Substitutions in a nanobody designed against MntR

The target is the transcriptional regulator MntR: MDRLGQSLEDYLEAIYLISKERKVVRITEIADRLGVKKPSVVAAVKKLKDLGLVEQERYGYIELTDEGKVVAHEIYSRHLTLFRFFRDVLGVDARVANQDACMMEHYLSEETLTKLKRFVERLLEGGE

The starting nanobody, numbered sequentially along its chain: QVQLQESGGGLVQAGGSLRLSCAASGRTLSIFAMGWFRQAPGTEREFVAAIIVSDGITYYADSVKGRFTISIDKAKNTVYLQMNSLKPEDTAVYYCAALSLSPKYTLFSYWGQGTQVTVSS

The two are predicted to dock like this:
């Protein structure tokens, strides 16, 4: 029943998104993006390191490993599917659609997400 | 369960080429990526290459970029690793891997038995 807290995938997604914008990823940037305290970020990063998904170089900067990039890509792809469904199919305002996608991506089964992705792709590609 | 079967390993001279294949069978629901890892004697297993099933985006370790190419044949549920310009440092057991991510984001890895690649100087 603890799927509602900050999960490791939220940290990994945050690292992924920051790394697309910045040359380096810092603990403070992750904390700010997720609205959590630095000690929580340190603990999550240690867990991600143990899983082989991130590295922390000598100065404390965080980098995705190659495997970490693969996993982060999939997590973000799930977010994007929900976002496109809410915004582009249902017409939800972009800010609300993003917030709802963030909130819901942890609850849907893989079967539902897979079928939703196909549905959204058919509608948006076939609706030309 | 997902079963992965590698083939294509062997002995090759430095500068040569090999093509590895990995056929996936069984229940492949929720597999989002397939790829290759390798392990040389006395070292930790290292990432080589991966491909995202849905969009075909590829990732490569720096040590193999420009020499190795990963591809997938979705109709055959088969991933390939084309290895060119092989070096003795590429000598390792190569493992096919498939990745699945549950709704609770539990990462599951499925592994083949491995195929030996030996590059002689």
């Amino acid at each position: 029943m603890d799927r509602l807290g900050q999960s490791l995938e939220d940290y990994l997604e945050a690292i992924y998104l920051i790394s697309k914008e910045r040359k380096v990823v810092r603990i403070t940037e992750i904390a700010d993006r997720l609205g959590v305290k630095k000690p929580s970020v340190v603990a999550a990063v240690k867990k991600l390191k143990d899983l082989g998904l991130v590295e922390q170089e000598r100065y404390g900067y965080i980098e995705l490993t190659d495997e970490g990039k693969v996993v982060a890509h999939e997590i973000y792809s799930r977010h994007l599917t929900l976002f496109r469904f809410f915004r582009d199919v249902l017409g939800v305002d972009a800010r609300v659609a993003n917030q709802d996608a963030c909130m819901m991506e942890h609850y849907l089964s893989e079967e539902t997400l897979t079928k939703l992705k196909r549905f959204v792709e058919r509608l948006l590609e076939g609706g030309e | 369960q997902v079963q992965l079967q590698e083939s294509g390993g062997g002995l090759v001279q430095a500068g040569g080429s090999l093509r590895l294949s990995c056929a996936a069978s069984g229940r492949t629901l929720s597999i989002f990526a397939m790829g290759w890892f390798r392990q040389a004697p006395g070292t930790e297993r290292e990432f080589v290459a991966a491909i995202i099933v849905s969009d075909g985006i590829t990732y490569y370790a720096d040590s193999v970029k420009g020499r190795f190419t990963i591809s997938i044949d979705k109709a055959k549920n088969t991933v390939y690793l084309q290895m060119n310009s092989l070096k003795p440092e590429d000598t390792a057991v190569y493992y096919c891997a498939a990745l699945s991510l549950s709704p609770k984001y539990t990462l599951f890895s499925y592994w083949g038995q491995g195929t030996q690649v030996t590059v002689s100087s």

All structures and binding outcomes here were computed, and none was measured.

The first step changed the binder's CDR3 leucine 101 to phenylalanine, and predicted affinity turned out about the same. Leucine had packed on target Arg78 and made a backbone hydrogen bond to it. The ring added packing on Glu9, Val71, Glu74 and Ile75, but that bond disappeared and binder Tyr105 lost some contacts, so gains and losses may have cancelled.

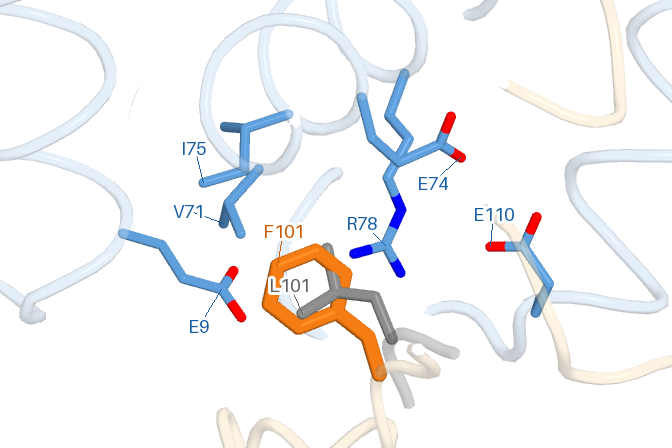
Leucine 101 to phenylalanine near target Glu74 and Arg78, with the old side chain gray, the new one orange and target residues blue. Dashes in these pictures mark polar contacts in a single prediction; the text goes by what most predictions agree on, which may be fewer bonds.

Changing tyrosine 59 to aspartate (CDR2) and tyrosine 105 to valine (CDR3) was expected to make binding far weaker. Binder Tyr59 had rested on target Lys69 and Val70 and hydrogen bonded to His73, while Tyr105 lay against Glu9, Arg78 and His106. Without both rings, the complex could not be modelled reliably.

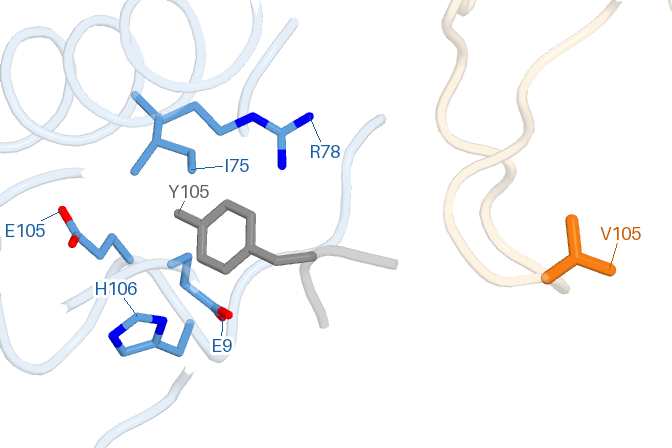
Tyrosine 105 to valine, laid onto the earlier pose, near target Glu9, Arg78 and His106.

Tyrosine 105 to aspartate alone produced roughly equivalent predicted binding. Aspartate kept neither the ring's packing nor its hydrogen bond to the backbone of target Glu105. Tyr105 therefore seemed dispensable, which cast suspicion on position 59 in the previous step.

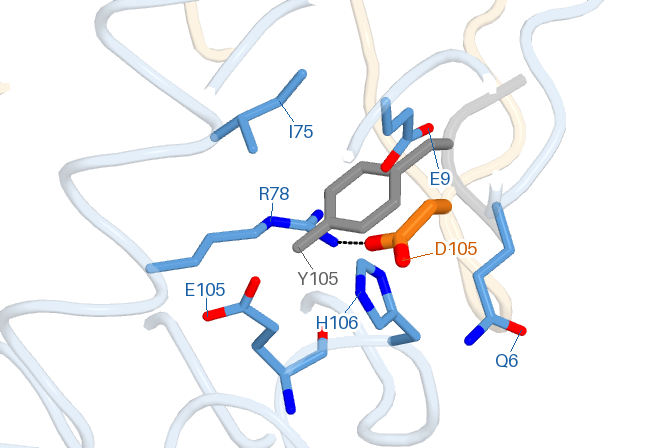
Tyrosine 105 to aspartate near target Glu9, Arg78 and His106.

The serine 102 to leucine variant, in CDR3, was modelled as about equal to the baseline. Serine had only grazed target Arg78, and leucine found no lasting contact, leaving its greasy side chain little to contribute.

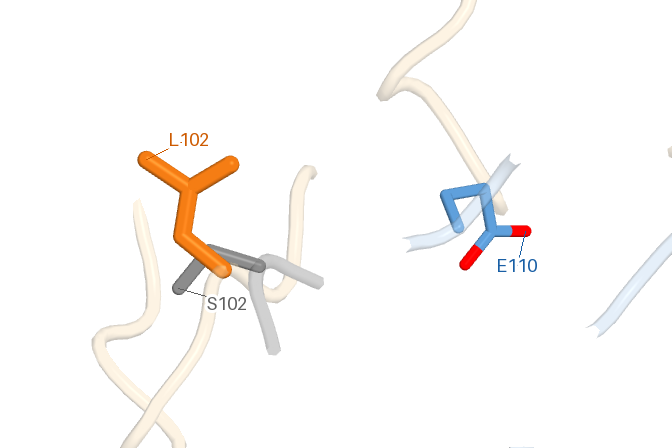
Serine 102 to leucine near target Glu110.

Predicted affinity after tyrosine 105 to histidine was essentially unchanged. The smaller ring still packed on target Glu9 and His106, and hydrogen bonded to Glu9 and the His106 backbone. Since aspartate had done as well without these contacts, they probably counted for little.

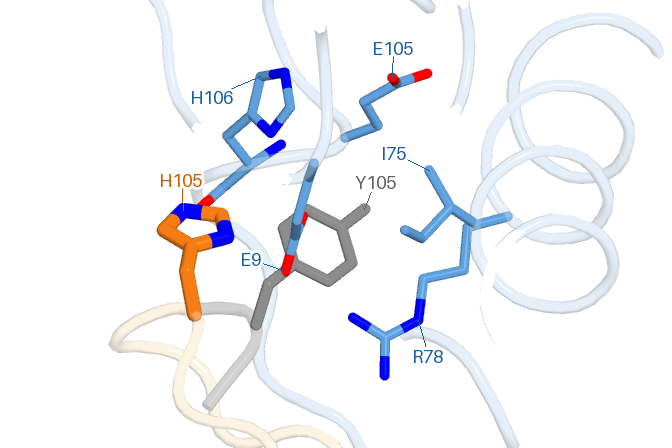
Tyrosine 105 to histidine near target Glu9 and His106.

Introducing tyrosine 59 to leucine with tyrosine 105 to tryptophan was expected to weaken binding greatly. No dependable pose emerged. Leucine could not supply the hydrogen bond to target His73, and position 105 had tolerated other changes, so losing Tyr59 was the likelier cause, though tryptophan's bulk could have contributed.

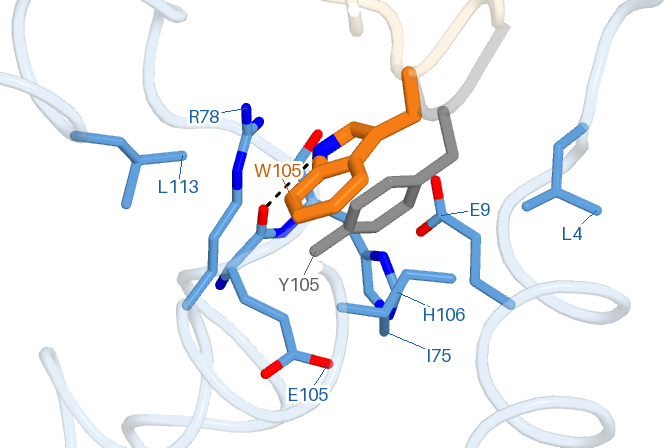
Tyrosine 105 to tryptophan near target Glu9, Arg78 and His106.

Aspartate 55 to histidine (CDR2) with serine 100 to alanine (CDR3) produced far looser predicted binding. Binder Asp55 had hydrogen bonded to target His73, whereas Ser100 had no stable partner. Disturbing that bond may have mattered, but the variant's placement was too uncertain to tell.

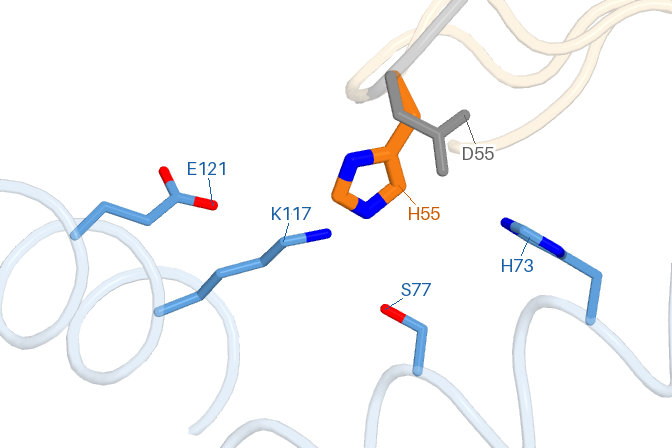
Aspartate 55 to histidine, laid onto the earlier pose, near target His73 and Lys117.

The proline 103 to phenylalanine variant, in CDR3, was computed to bind about as well as the baseline. Packing moved from target Ser109 to Leu108, a reasonable hydrophobic partner, while binder Tyr105 lost its hold on target Arg78 and Glu105. It looked like an even trade.

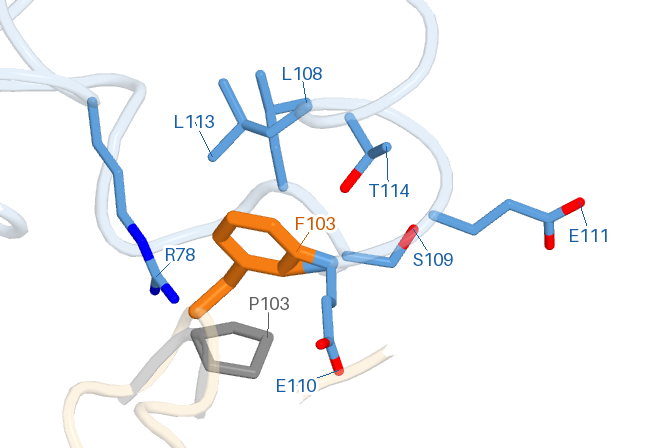
Proline 103 to phenylalanine near target Leu108 and Ser109.

Predicted affinity following serine 30 to aspartate (CDR1) and leucine 99 to phenylalanine (CDR3) stayed about level. Aspartate packed on target Glu110, which serine had only brushed, but brought like charges together. Position 99 remained at the fringe, near target Glu67.

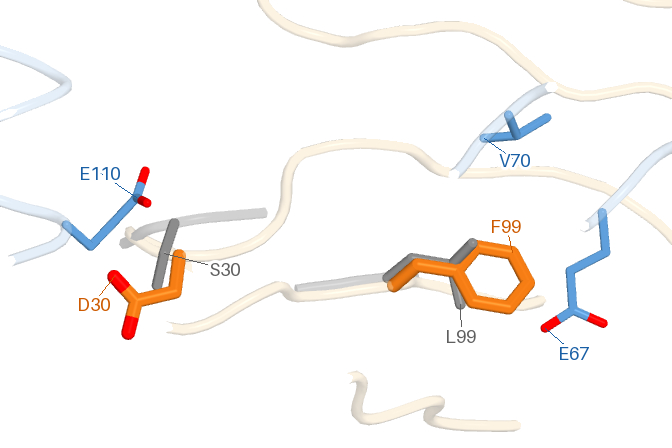
Serine 30 to aspartate and leucine 99 to phenylalanine near target Glu67, Val70 and Glu110.

Combining tyrosine 59 to glutamate with leucine 101 to isoleucine was expected to make binding much weaker. Again there was no trustworthy pose. Every replacement of binder Tyr59 had fared this way, suggesting that its packing and its bond to target His73 mattered, although each came with a second substitution.

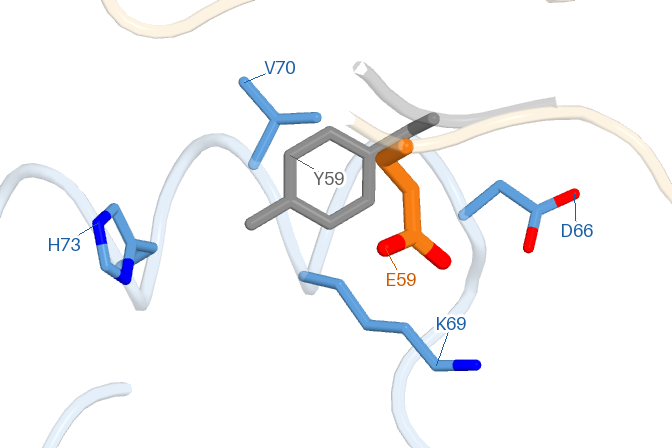
Tyrosine 59 to glutamate near target Lys69, Val70 and His73.

Leucine 29 to aspartate, in CDR1, produced far tighter predicted binding and became the baseline. Leucine had made no persistent contact, whereas aspartate packed on target Thr114 and formed a salt bridge with Arg118. The pose also shifted: binder Phe32 left target Val71 and gained His73 and Ser77, binder Ser54 lost its bond to target Lys117, and CDR3 settled differently. The charge pair plausibly anchored this new arrangement.

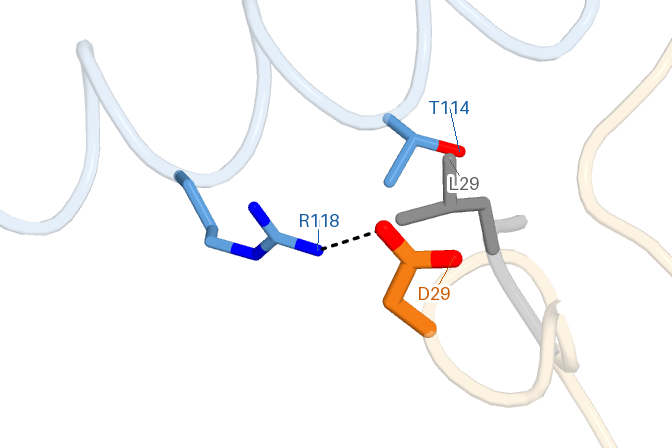
Leucine 29 to aspartate, with the old binder laid onto the new pose, near target Thr114 and Arg118.

The variant with proline 103 to aspartate and leucine 107 to tyrosine, both in CDR3, was predicted to be a weaker binder. In the shifted pose, proline had nestled among target Arg78, His106, Tyr107, Leu108 and Leu113, and aspartate held none of them. Leucine had packed on target Asp2, Leu4, Leu53 and Val71 and paired backbones with Asp2, while tyrosine lay only on Arg3. Either loss of hydrophobic packing could explain the drop.

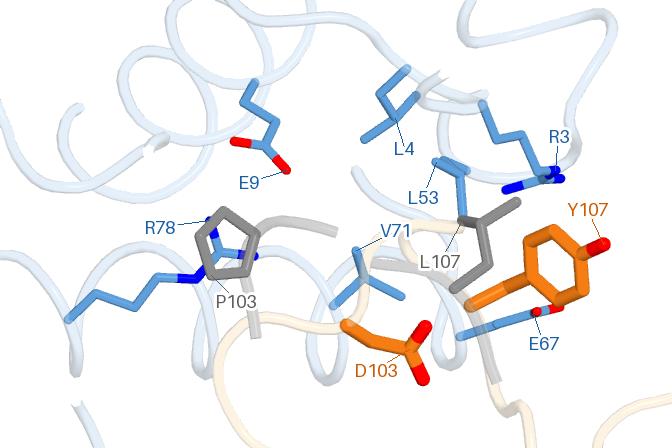
Proline 103 to aspartate and leucine 107 to tyrosine near target Arg3, Leu4, Val71 and Arg78.

Predicted affinity after aspartate 29 to tryptophan and serine 102 to tryptophan turned out far lower. The rings still touched target Thr114 and Glu110 respectively, but the Arg118 salt bridge and the backbone bond from binder 102 to target Glu74 were gone. A new salt bridge from binder Arg27 to target Glu110 apparently could not compensate.

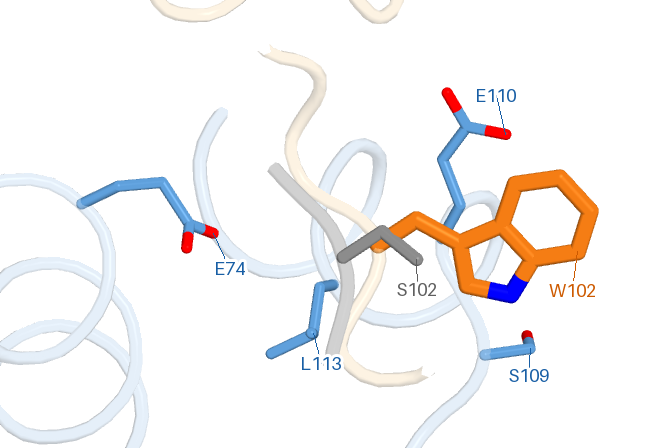
Serine 102 to tryptophan near target Glu74 and Glu110.

Adding serine 30 to histidine and proline 103 to arginine was expected to make binding weaker. Histidine preserved the hydrogen bond serine now made to target Glu110. Arginine bonded to the target's His106 backbone, but gave up Arg78, Leu108 and Leu113 and came close to Arg3. Lost packing and charge repulsion made it the likelier culprit.

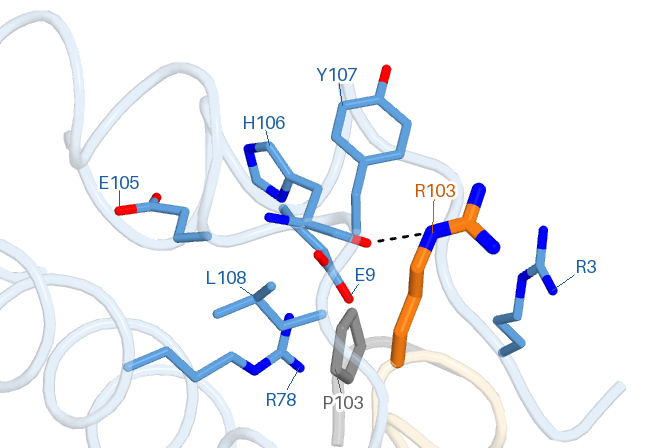
Proline 103 to arginine near target Arg3, His106 and Tyr107.

Alanine 50 to leucine (CDR2) with lysine 104 to tyrosine (CDR3) produced much looser predicted binding. Alanine had sat against target Val70, while lysine only skimmed Asp2 and Arg3. Leucine may have crowded Val70, but no credible pose was available to confirm this.

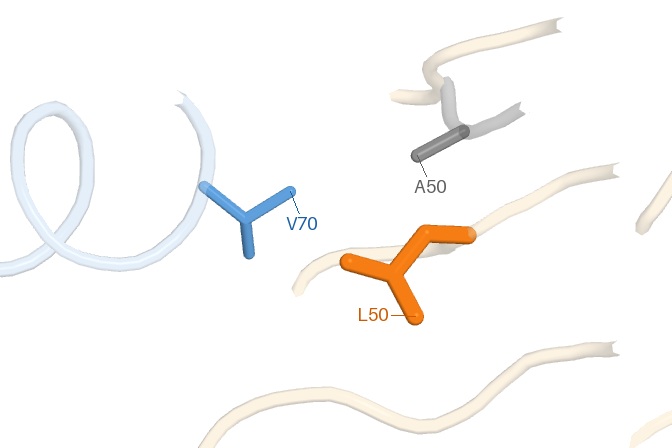
Alanine 50 to leucine near target Val70.

The variant with leucine 101 to phenylalanine and tyrosine 105 to lysine was predicted to be a stronger binder, and was carried forward. Phenylalanine kept leucine's packing on target Glu74, Arg78, Leu113 and Lys117 and added Ser77. Position 105 just grazed target Asp2 before and after. The ring, neutral in the first step, may have fitted the shifted pose better, or lysine may have suited the nearby acid. The two were not separated.

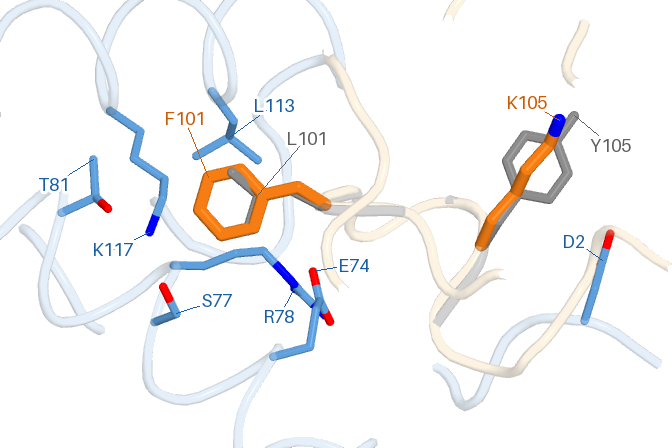
Leucine 101 to phenylalanine and tyrosine 105 to lysine near target Asp2, Ser77, Arg78 and Leu113.

Predicted affinity following phenylalanine 101 to arginine and CDR3 lysine 104 to glycine was lower. Of the ring's partners, arginine kept only target Lys117, a like charge. Position 104 stayed marginal, but binder Ser102 and Thr106 lost backbone bonds to target Glu74 and Asp2. Poorer packing, a floppier loop or both may have been responsible.

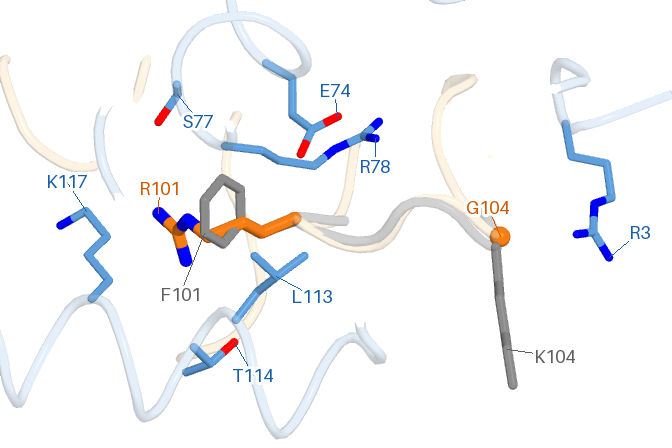
Phenylalanine 101 to arginine and lysine 104 to glycine near target Arg3, Arg78 and Lys117.

The best design carried Asp29, Phe101 and Lys105, and was predicted, with a confidently modelled interface, to bind far better than the start: QVQLQESGGGLVQAGGSLRLSCAASGRTDSIFAMGWFRQAPGTEREFVAAIIVSDGITYYADSVKGRFTISIDKAKNTVYLQMNSLKPEDTAVYYCAALSFSPKKTLFSYWGQGTQVTVSS

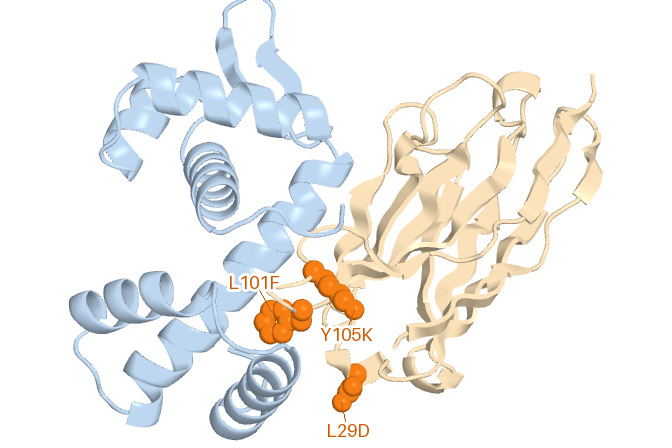
The final complex, with the target pale blue, the binder pale orange and the side chains that differ from the start as orange spheres.

For this target, the predictions favored an acid at binder position 29 facing target Arg118, the clearest single gain. They favored keeping binder Tyr59 against target Lys69, Val70 and His73, and, more tentatively, Asp55 and a small Ala50. In CDR3 they favored hydrophobic packing: phenylalanine at 101 between target Glu74, Arg78 and Leu113, proline at 103 against target Tyr107 and Leu108, and leucine at 107 against target Leu4, Leu53 and Val71. Backbone bonds to target Glu74 and Asp2 accompanied that fit, while binder position 105 was tolerant.

The predictions argued against replacing Tyr59, putting bulk in place of Asp29, or placing charges at 101 and 103, including arginines near the target's Lys117 and Arg3. Those cautions rested on paired substitutions, so the blame on any one residue remained an inference.